Side-chain chemistry at a nanobody interface with a Burkholderiales integrase

How can a binder cover exposed hydrocarbon without stranding the charges beside it? That was the problem posed by this site on an integrase from Burkholderiales, a mostly helical surface where leucines and valines lay among arginines, lysines and an aspartate. All structures and binding outcomes described here came from computation, and none was measured in an experiment.

The target sequence, possibly a single domain of the protein, was: MPPHQPARTYNSAFNTGFREWLRKVTSTTDDATKLACEQLRLEQVKKLIGDLLGAHVSDMSARDLRVYLRIVLASQIDSIREVRFECFDLMCRKISEPVAVRQLQTLDTLIA

The starting nanobody was: EVQLVESGGGLVQPGGSLRLSCAASGSISSHGLMAWYRQAPGKGRELVAGILLPGRTFYADSVKGRFTISRDNAKNTLYLQMNSLRPEDTAVYYCAFISRENVLNDDRPYWGQGTLVTVSS

A model of the two together, with the target as the first chain:
């Protein structure tokens, strides 16, 4: 049984403090905070893809280069979601399928 | 609208050096790729080197260690320092720019007119 407190055995101190914290965060969350969170995820995706594929840019076709650029120049997470499959295929071809499968899991977490 | 004008090409002996320049005019966006491509006779254009805006630089394997791409933001000018030139570097060299907006809209890159580099004894 995971010792993960929120499900059924939340002690009253945790639930009281967590509920108060959540209420404050929820009541003060604004557009600037939401934008900052998206930008942090974007930076992480760009770093991931840049580190994996950057060395291969010089031997990409025009089509493959556009996929790469859509990711590393993206201003929104939605833009990356639109090319998820193409990104995976590119990782398979330029690096390897085992690496691509592993890294797709990380990518999916960031763009969720 | 962006205009790109290359200069610095010419005839050089093997082992020699040339410096290519690309002056960009008009609105260069804060995000995009500035790059040098080349096209040898009978071949397609290939990426030689590029700079992301903002970001990292890239080089074709055949030129790594011999060519250096750089940019002067104040002059809006892209450079390619070409050292240890070989006959296989003979090509027309093109400056290119593609903005983030061009990528999203599937627009063509902006291209310069090209500058000829001939490496021959």
């Amino acid at each position: 049984m995971p010792p993960h407190q929120p499900a059924r055995t939340y002690n009253s101190a945790f639930n009281t403090g967590f509920r108060e914290w959540l209420r404050k965060v929820t009541s003060t969350t604004d557009d600037a905070t939401k934008l900052a969170c998206e930008q942090l995820r974007l930076e992480q995706v760009k770093k991931l893809i840049g580190d994996l594929l950057g060395a291969h840019v010089s031997d990409m076709s025009a089509r493959d280069l556009r996929v790469y650029l859509r990711i590393v120049l993206a201003s929104q997470i939605d833009s990356i979601r639109e090319v998820r499959f193409e990104c995976f295929d590119l990782m398979c071809r330029k690096i390897s399928e085992p690496v691509a499968v592993r890294q797709l899991q990380t990518l999916d977490t960031l763009i969720a | 609208e962006v205009q790109l004008v290359e200069s610095g090409g010419g005839l050089v002996q093997p082992g020699g050096s040339l410096r290519l320049s690309c002056a960009a005019s008009g609105s260069i966006s804060s995000h995009g790729l500035m790059a040098w491509y080349r096209q040898a006779p009978g071949k397609g254009r290939e990426l030689v080197a590029g700079i992301l805006l903002p970001g990292r630089t890239f080089y074709a394997d055949s030129v790594k260690g011999r060519f250096t791409i750089s940019r002067d933001n104040a002059k809006n000018t892209l450079y390619l320092q070409m050292n240890s030139l070989r006959p296989e570097d003979t090509a027309v060299y093109y400056c290119a720019f593609i903005s983030r907006e061009n990528v999203l809209n599937d627009d063509r890159p902006y291209w310069g007119q090209g500058t000829l580099v001939t490496v021959s004894s």

Residues were numbered sequentially along each chain, without an antibody numbering scheme. Binder Leu33, Leu52, Phe58 and Val103, spread over the three binding loops, or CDRs, covered a patch formed by target Val57, Tyr68, Leu69, Val72 and Leu73. Binder Arg56 and Asp106 formed salt bridges with target Asp51 and Arg66, respectively. A script chose the replacements, applying each round to the best design so far, the current lead.

Round 1 tried Leu33Tyr/Val103Asp, and computed binding went down sharply. Binder Leu33 in CDR1 and Val103 in CDR3 had both rested against target Leu69, with the valine also meeting Arg70. The variant could not be placed reliably. A hydroxyl and a carboxylate may have been costly to bury beside leucine, though neither was tested alone.

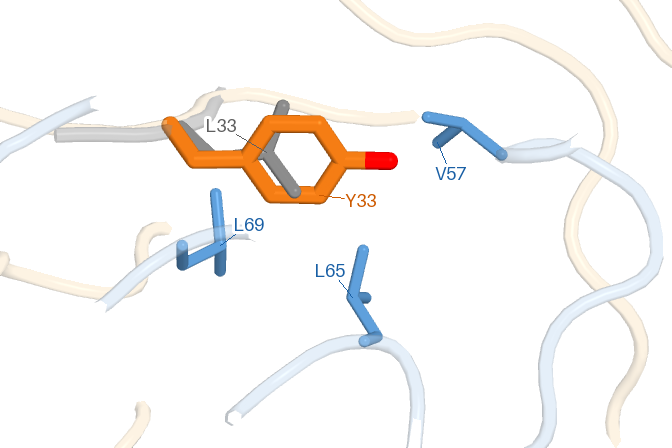
Leu33Tyr is overlaid on the earlier pose, with the old side chain gray, the new one orange, and target Val57, Leu65 and Leu69 blue. In every panel, a dashed line is a polar contact in that particular model; the text counts only contacts that most of the models share.

With Leu52Thr/Phe58Leu in round 2, the modelled interface deteriorated severely. In the binder's CDR2, Leu52 had covered target Val72 and Leu73, while Phe58 had lain across target Gly54, Val57 and Tyr68. No dependable arrangement emerged, perhaps because the smaller side chains left too much of that surface uncovered.

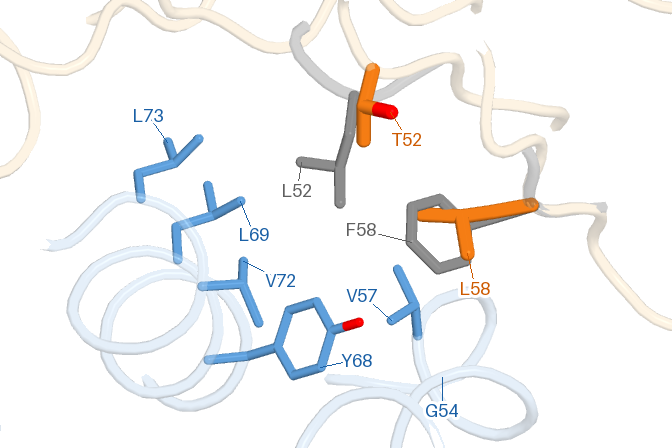
Leu52Thr/Phe58Leu is superimposed on the earlier pose beside target Gly54, Val57, Tyr68, Val72 and Leu73.

Round 3, His31Val/Asp106Trp, gave a poorer predicted binder. Binder His31 in CDR1 had only grazed target Leu73, whereas Asp106 in CDR3 had paired with target Arg66. Tryptophan carried no charge to sustain that salt bridge, a plausible cause, although the new geometry was uncertain.

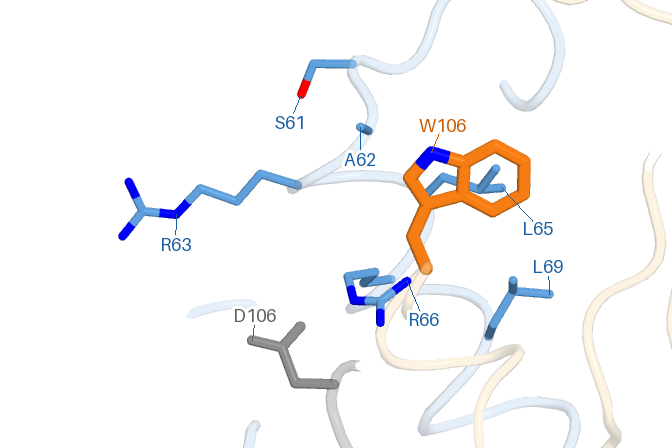
Asp106Trp is laid onto the earlier pose near target Leu65, Arg66 and Leu69.

Round 4 made the single replacement Phe58Tyr, and computed binding went down. The binder's ring, previously against target Gly54, Val57 and Tyr68, gained only a hydroxyl. That group may have lacked a good hydrogen-bond partner in this particular design, but the placement was too doubtful to tell.

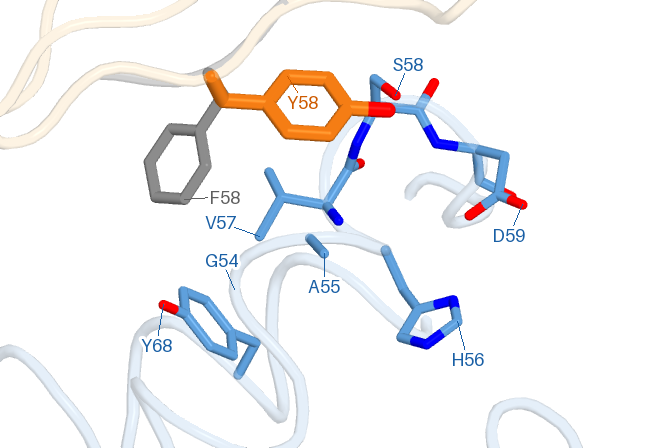
Phe58Tyr is overlaid on the earlier pose with target Gly54, Val57 and Tyr68.

After Val103Ile/Asp106Glu in round 5, the modelled interface deteriorated. Binder Val103 had fitted against target Leu69 and Arg70, and binder Asp106 had bridged to target Arg66. Each replacement kept the chemistry and added a carbon, yet no clear binding mode remained, suggesting that size mattered in this part of CDR3.

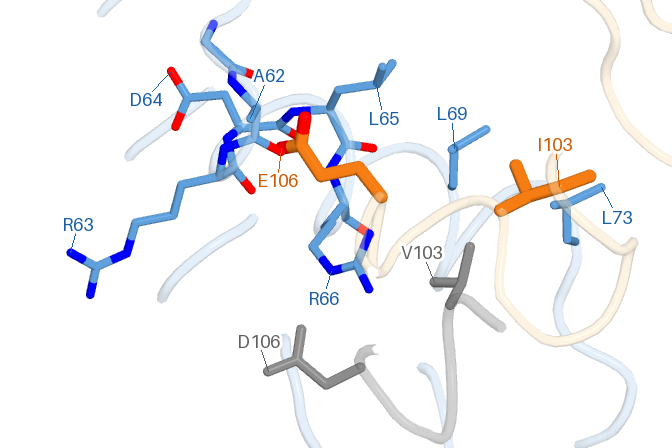
Val103Ile/Asp106Glu is set on the earlier pose near target Arg66, Leu69 and Leu73.

Round 6 introduced Leu52Tyr/Asp106Asn and produced a far poorer predicted binder. A bulky phenol replaced the binder leucine that had met target Val72 and Leu73, and a neutral amide replaced the charge facing target Arg66. Crowding or the lost charge could have explained why the nanobody found no convincing position.

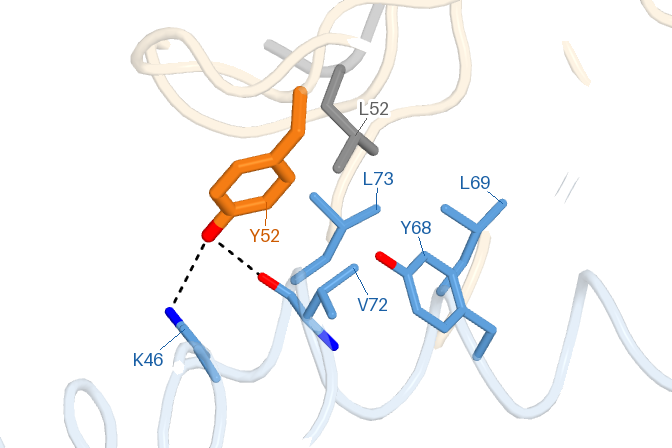
Leu52Tyr appears with target Tyr68, Leu69, Val72 and Leu73.

Round 7 made the single replacement Arg108Pro, and computed binding went up. Binder Arg108 in CDR3 had held no lasting contact with the target, and the proline merely brushed target Arg66, so direct contacts did not explain the gain. Proline may have stiffened the loop, or removing a positive charge may have eased the approach to Arg66. This variant became the current lead.

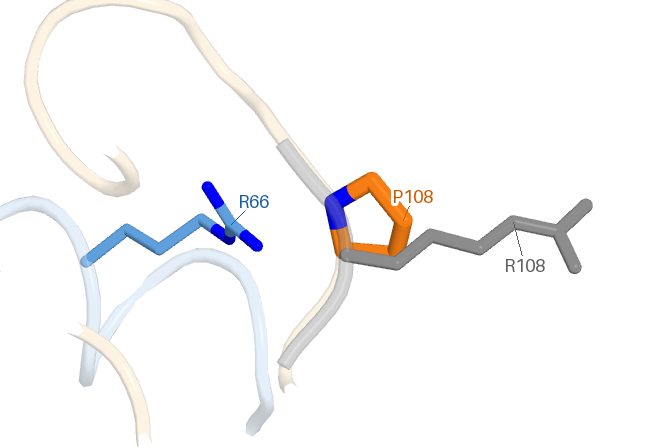
Arg108Pro is drawn beside target Arg66.

With Leu52Tyr/Pro108Asp in round 8, computed binding went down steeply. The binder lost both the leucine covering target Val72 and Leu73 and its new proline near target Arg66, and its orientation became uncertain. Tyrosine at binder position 52 had now accompanied large losses with different partners, which cast suspicion on it without isolating it.

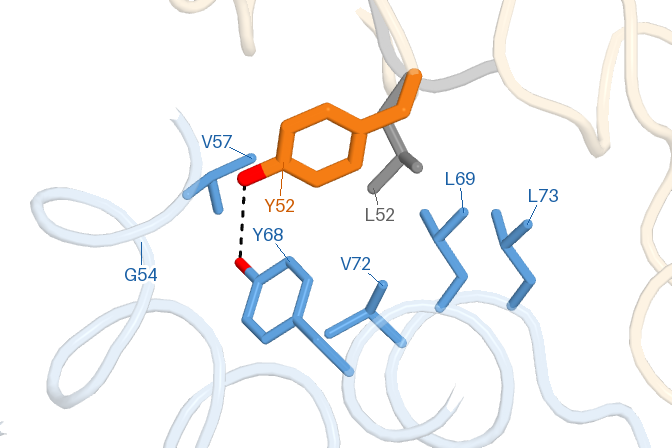
Leu52Tyr is shown among target Val57, Tyr68, Val72 and Leu73.

Round 9 brought Gly32Ser/Leu53Glu, and the modelled interface deteriorated greatly. Binder Gly32 in CDR1 and Leu53 in CDR2 had only skimmed target Leu73, too lightly to explain the loss, and the variant gave no trustworthy structure of the complex. Perhaps the loop needed glycine's flexibility, or glutamate was unwelcome beside hydrocarbon.

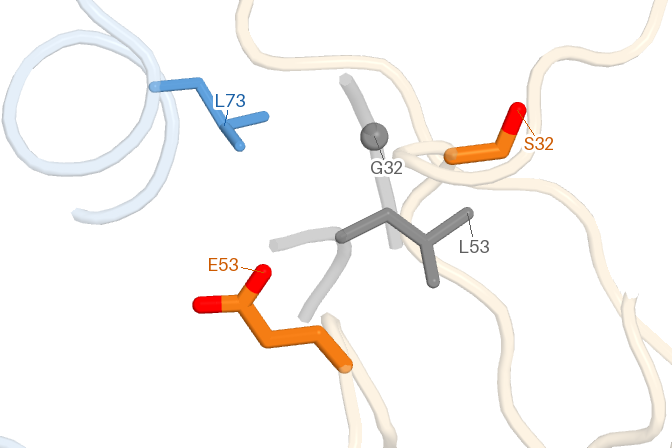
Gly32Ser/Leu53Glu is superimposed on the earlier pose next to target Leu73.

Tyr59Phe/Arg100Tyr, in round 10, made a much poorer predicted binder. In the current lead, Tyr59 of CDR2 made only glancing contact with target Ser58, while Arg100 of CDR3 lay against target Leu73 and hydrogen-bonded to its backbone. The new contacts were unresolved, but losing arginine's long reach and hydrogen-bonding tip seemed the likelier cause.

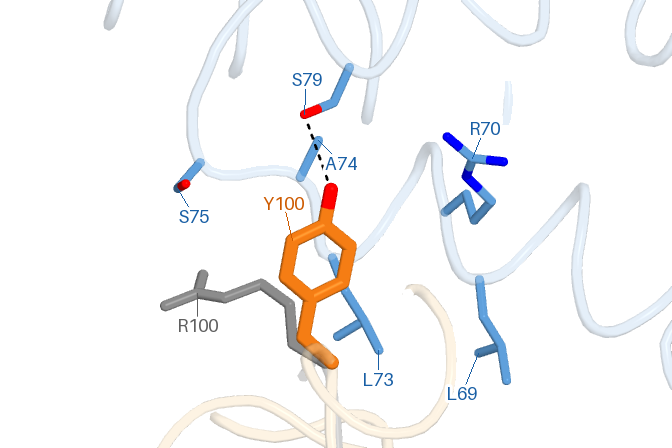
Arg100Tyr appears with target Arg70, Leu73, Ala74 and Ser75.

In round 11, Arg100Lys/Val103Phe sent computed binding far down, leaving no credible placement. Lysine kept the binder's charge but may not have reproduced arginine's hydrogen bond to the backbone of target Leu73. Phenylalanine, meanwhile, may have been too large for valine's space against target Leu69 and Arg70.

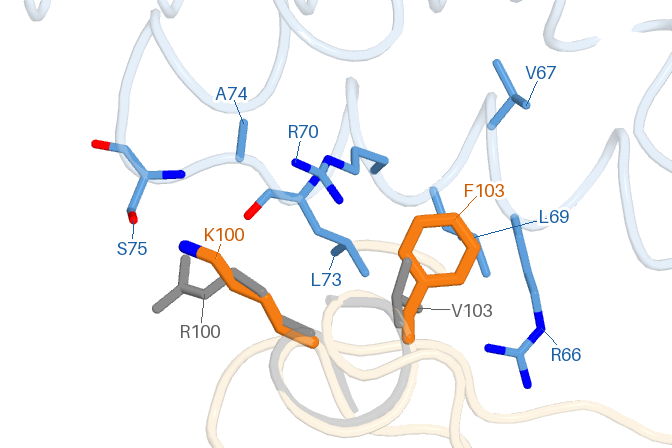
Arg100Lys/Val103Phe is laid onto the earlier pose beside target Leu69, Arg70 and Leu73.

Round 12 tested Leu52Ile/Val103Glu, and the modelled interface deteriorated sharply. Isoleucine shifted the branch point of the side chain facing target Val72 and Leu73, while glutamate put a charge where valine had met target Leu69 and Arg70. The complex was poorly defined, and a nearby arginine evidently did not guarantee that an added acid would pay off.

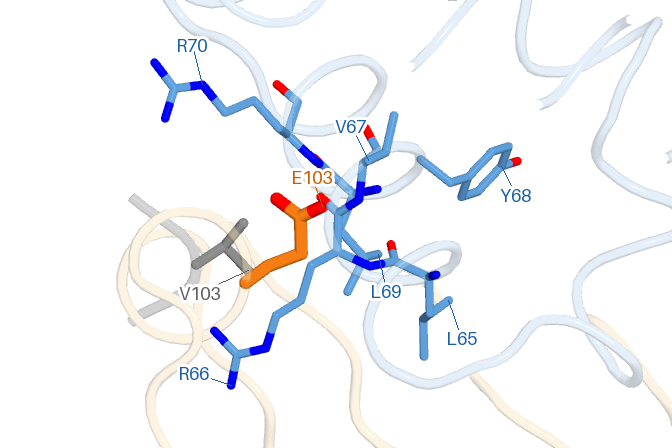
Val103Glu is overlaid on the earlier pose near target Arg66, Leu69 and Arg70.

Leu33Met/Leu52Gly followed in round 13 and yielded a far poorer predicted binder. Methionine offered target Leu69 a more flexible partner, and glycine removed the side chain that had covered target Val72 and Leu73. The resulting gap was a reasonable suspect, although there was no reliable geometry to confirm it.

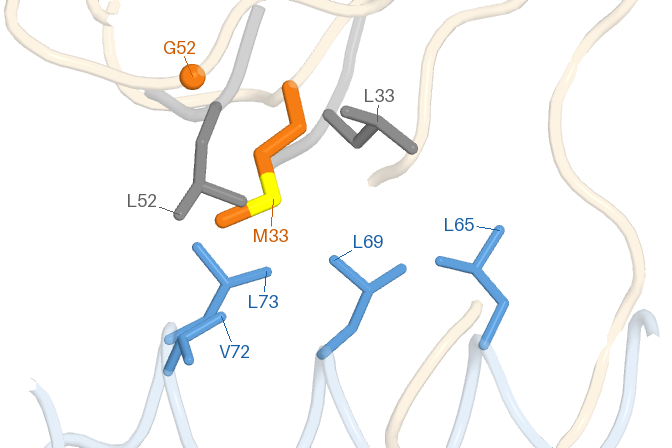
Leu33Met/Leu52Gly is set on the earlier pose with target Leu65, Leu69, Val72 and Leu73.

Round 14 paired Phe58Gly/Ile98Lys, and computed binding went down heavily. The binder gave up its ring over target Gly54, Val57 and Tyr68, and gained a positive charge in CDR3 where Ile98 had lightly touched target Arg66 and Leu69. Lost packing and charge repulsion may both have left it without a settled position.

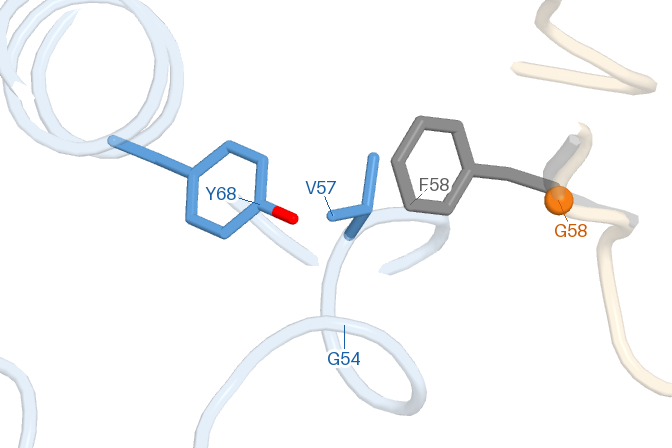
Phe58Gly is superimposed on the earlier pose beside target Gly54, Val57 and Tyr68.

With His31Val/Phe58Tyr in round 15, the modelled interface improved. Binder Val31 nestled against target Leu73, which histidine had only grazed. Binder Tyr58 kept the ring's contacts with target Gly54, Val57 and Tyr68 and added a hydrogen bond to Tyr68. Elsewhere, binder Ile98 settled against target Leu69, and the backbone of binder Asn102 hydrogen-bonded to target Arg66. In exchange, the binder's framework Leu47 left target Val57, and binder Arg56 lost its hydrogen bond to the backbone of target Gly50.

Both replacements had appeared in earlier losses, the valine alongside Asp106Trp and the tyrosine alone. The tyrosine's value therefore may have depended on its surroundings, with Val31 or Pro108 helping to align its hydroxyl, or the valine may have supplied the gain. Both joined Pro108 in the current lead.

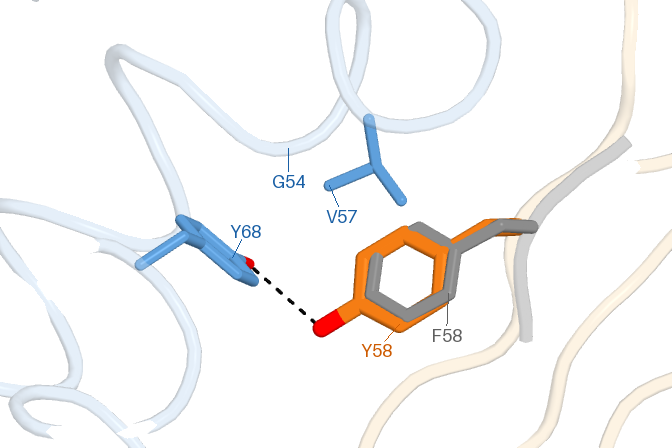
Phe58Tyr is drawn with target Gly54, Val57 and Tyr68.

Round 16, Leu33Phe/Asn102Gln, gave a better predicted binder. Binder Phe33 leaned on target Leu69 as leucine had, while Gln102 in CDR3 lost the backbone hydrogen bond to target Arg66 and scarcely reached it. Binder Leu47 regained target Val57, and binder Ile98 eased away from target Leu69. The broader ring may have covered the nonpolar surface more fully, but the contacts alone did not explain the gain. Both replacements were carried forward.

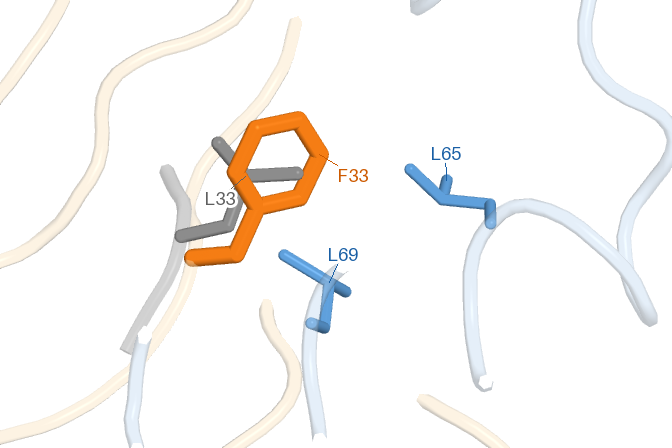
Leu33Phe appears beside target Leu65 and Leu69.

After Tyr58Ser/Ile98Phe in round 17, computed binding went down. The binder's new serine still met target Val57 but lost Gly54 and Tyr68, including the hydrogen bond. Binder Phe98 pressed against target Leu65 and Leu69, where isoleucine had made little contact, and the backbone of binder Tyr59 gained a hydrogen bond to target Ser58. However, binder Val31 and Leu47 lost their packing against target Leu73 and Val57, respectively. The new ring apparently could not make up for the one removed.

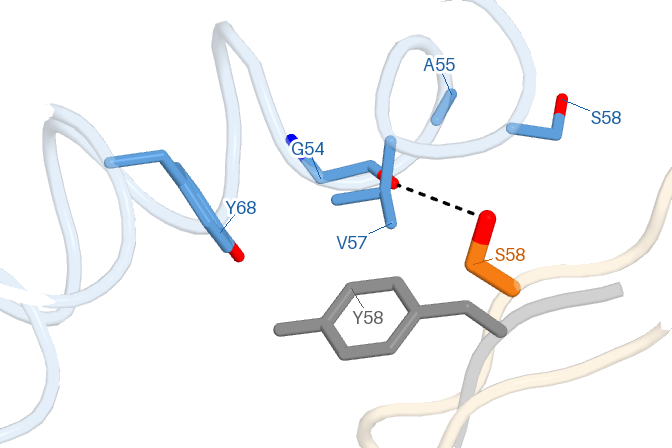
Tyr58Ser is shown with target Gly54, Val57, Ser58 and Tyr68.

Round 18 tried Phe33Ile/Asp107Lys, and the modelled interface deteriorated severely. Binder Phe33 had covered target Leu69, and Asp107 in CDR3 had hydrogen-bonded through its backbone to target Arg66. Lysine could in principle have kept that bond, but its charge may have repelled the arginine, while isoleucine offered less surface than the ring. The variant's own contacts could not be established.

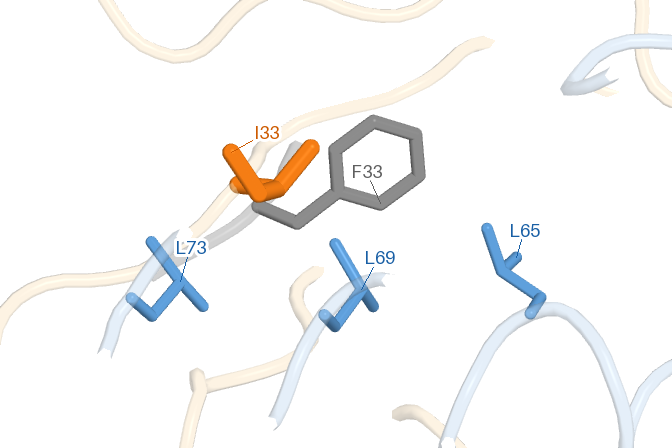
Phe33Ile is laid onto the earlier pose near target Leu65, Leu69 and Leu73.

The best design overall came from round 16 and carried His31Val/Leu33Phe/Phe58Tyr/Asn102Gln/Arg108Pro. It was a far better predicted binder than the starting nanobody, with a confidently modelled interface.

Its sequence was: EVQLVESGGGLVQPGGSLRLSCAASGSISSVGFMAWYRQAPGKGRELVAGILLPGRTYYADSVKGRFTISRDNAKNTLYLQMNSLRPEDTAVYYCAFISREQVLNDDPPYWGQGTLVTVSS

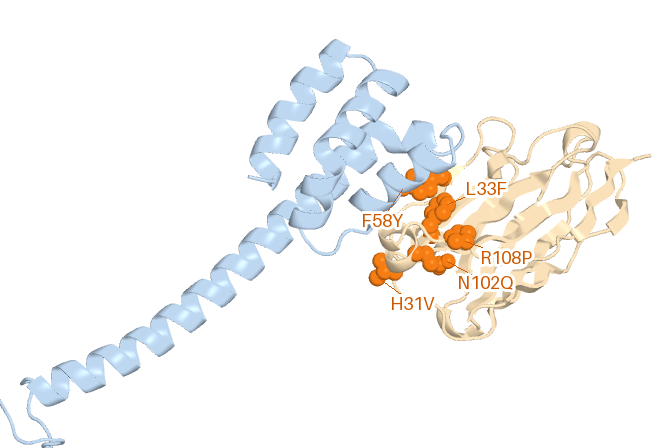
The whole final complex is shown with the target pale blue, the binder pale orange, and the side chains that differ from the start as orange spheres.

What, then, did this target want? The predictions favored closely fitted nonpolar side chains over its hydrophobic patch: binder Val31 on target Leu73, Phe33 on target Leu69, Leu52 on target Val72 and Leu73, and Val103 on target Leu69 and Arg70. Binder Leu47 and Leu104 extended that cover at target Val57 and Arg70, respectively. At binder position 58 they favored an aromatic ring over target Gly54, Val57 and Tyr68, with tyrosine succeeding only in the company of Val31 and Pro108.

Around that core, the favored design kept binder Arg56 opposite target Asp51, Arg100 reaching the backbone of target Leu73, and both the Asp106 carboxylate and the Asp107 backbone engaging target Arg66, followed by proline at binder position 108. The predictions disfavored designs that reshaped binder Leu52, removed the ring at 58, enlarged or charged Val103, replaced Arg100 or Asp106, or brought lysine near target Arg66. Because those losses all came from paired replacements, they marked changes to be wary of without proving each one harmful alone.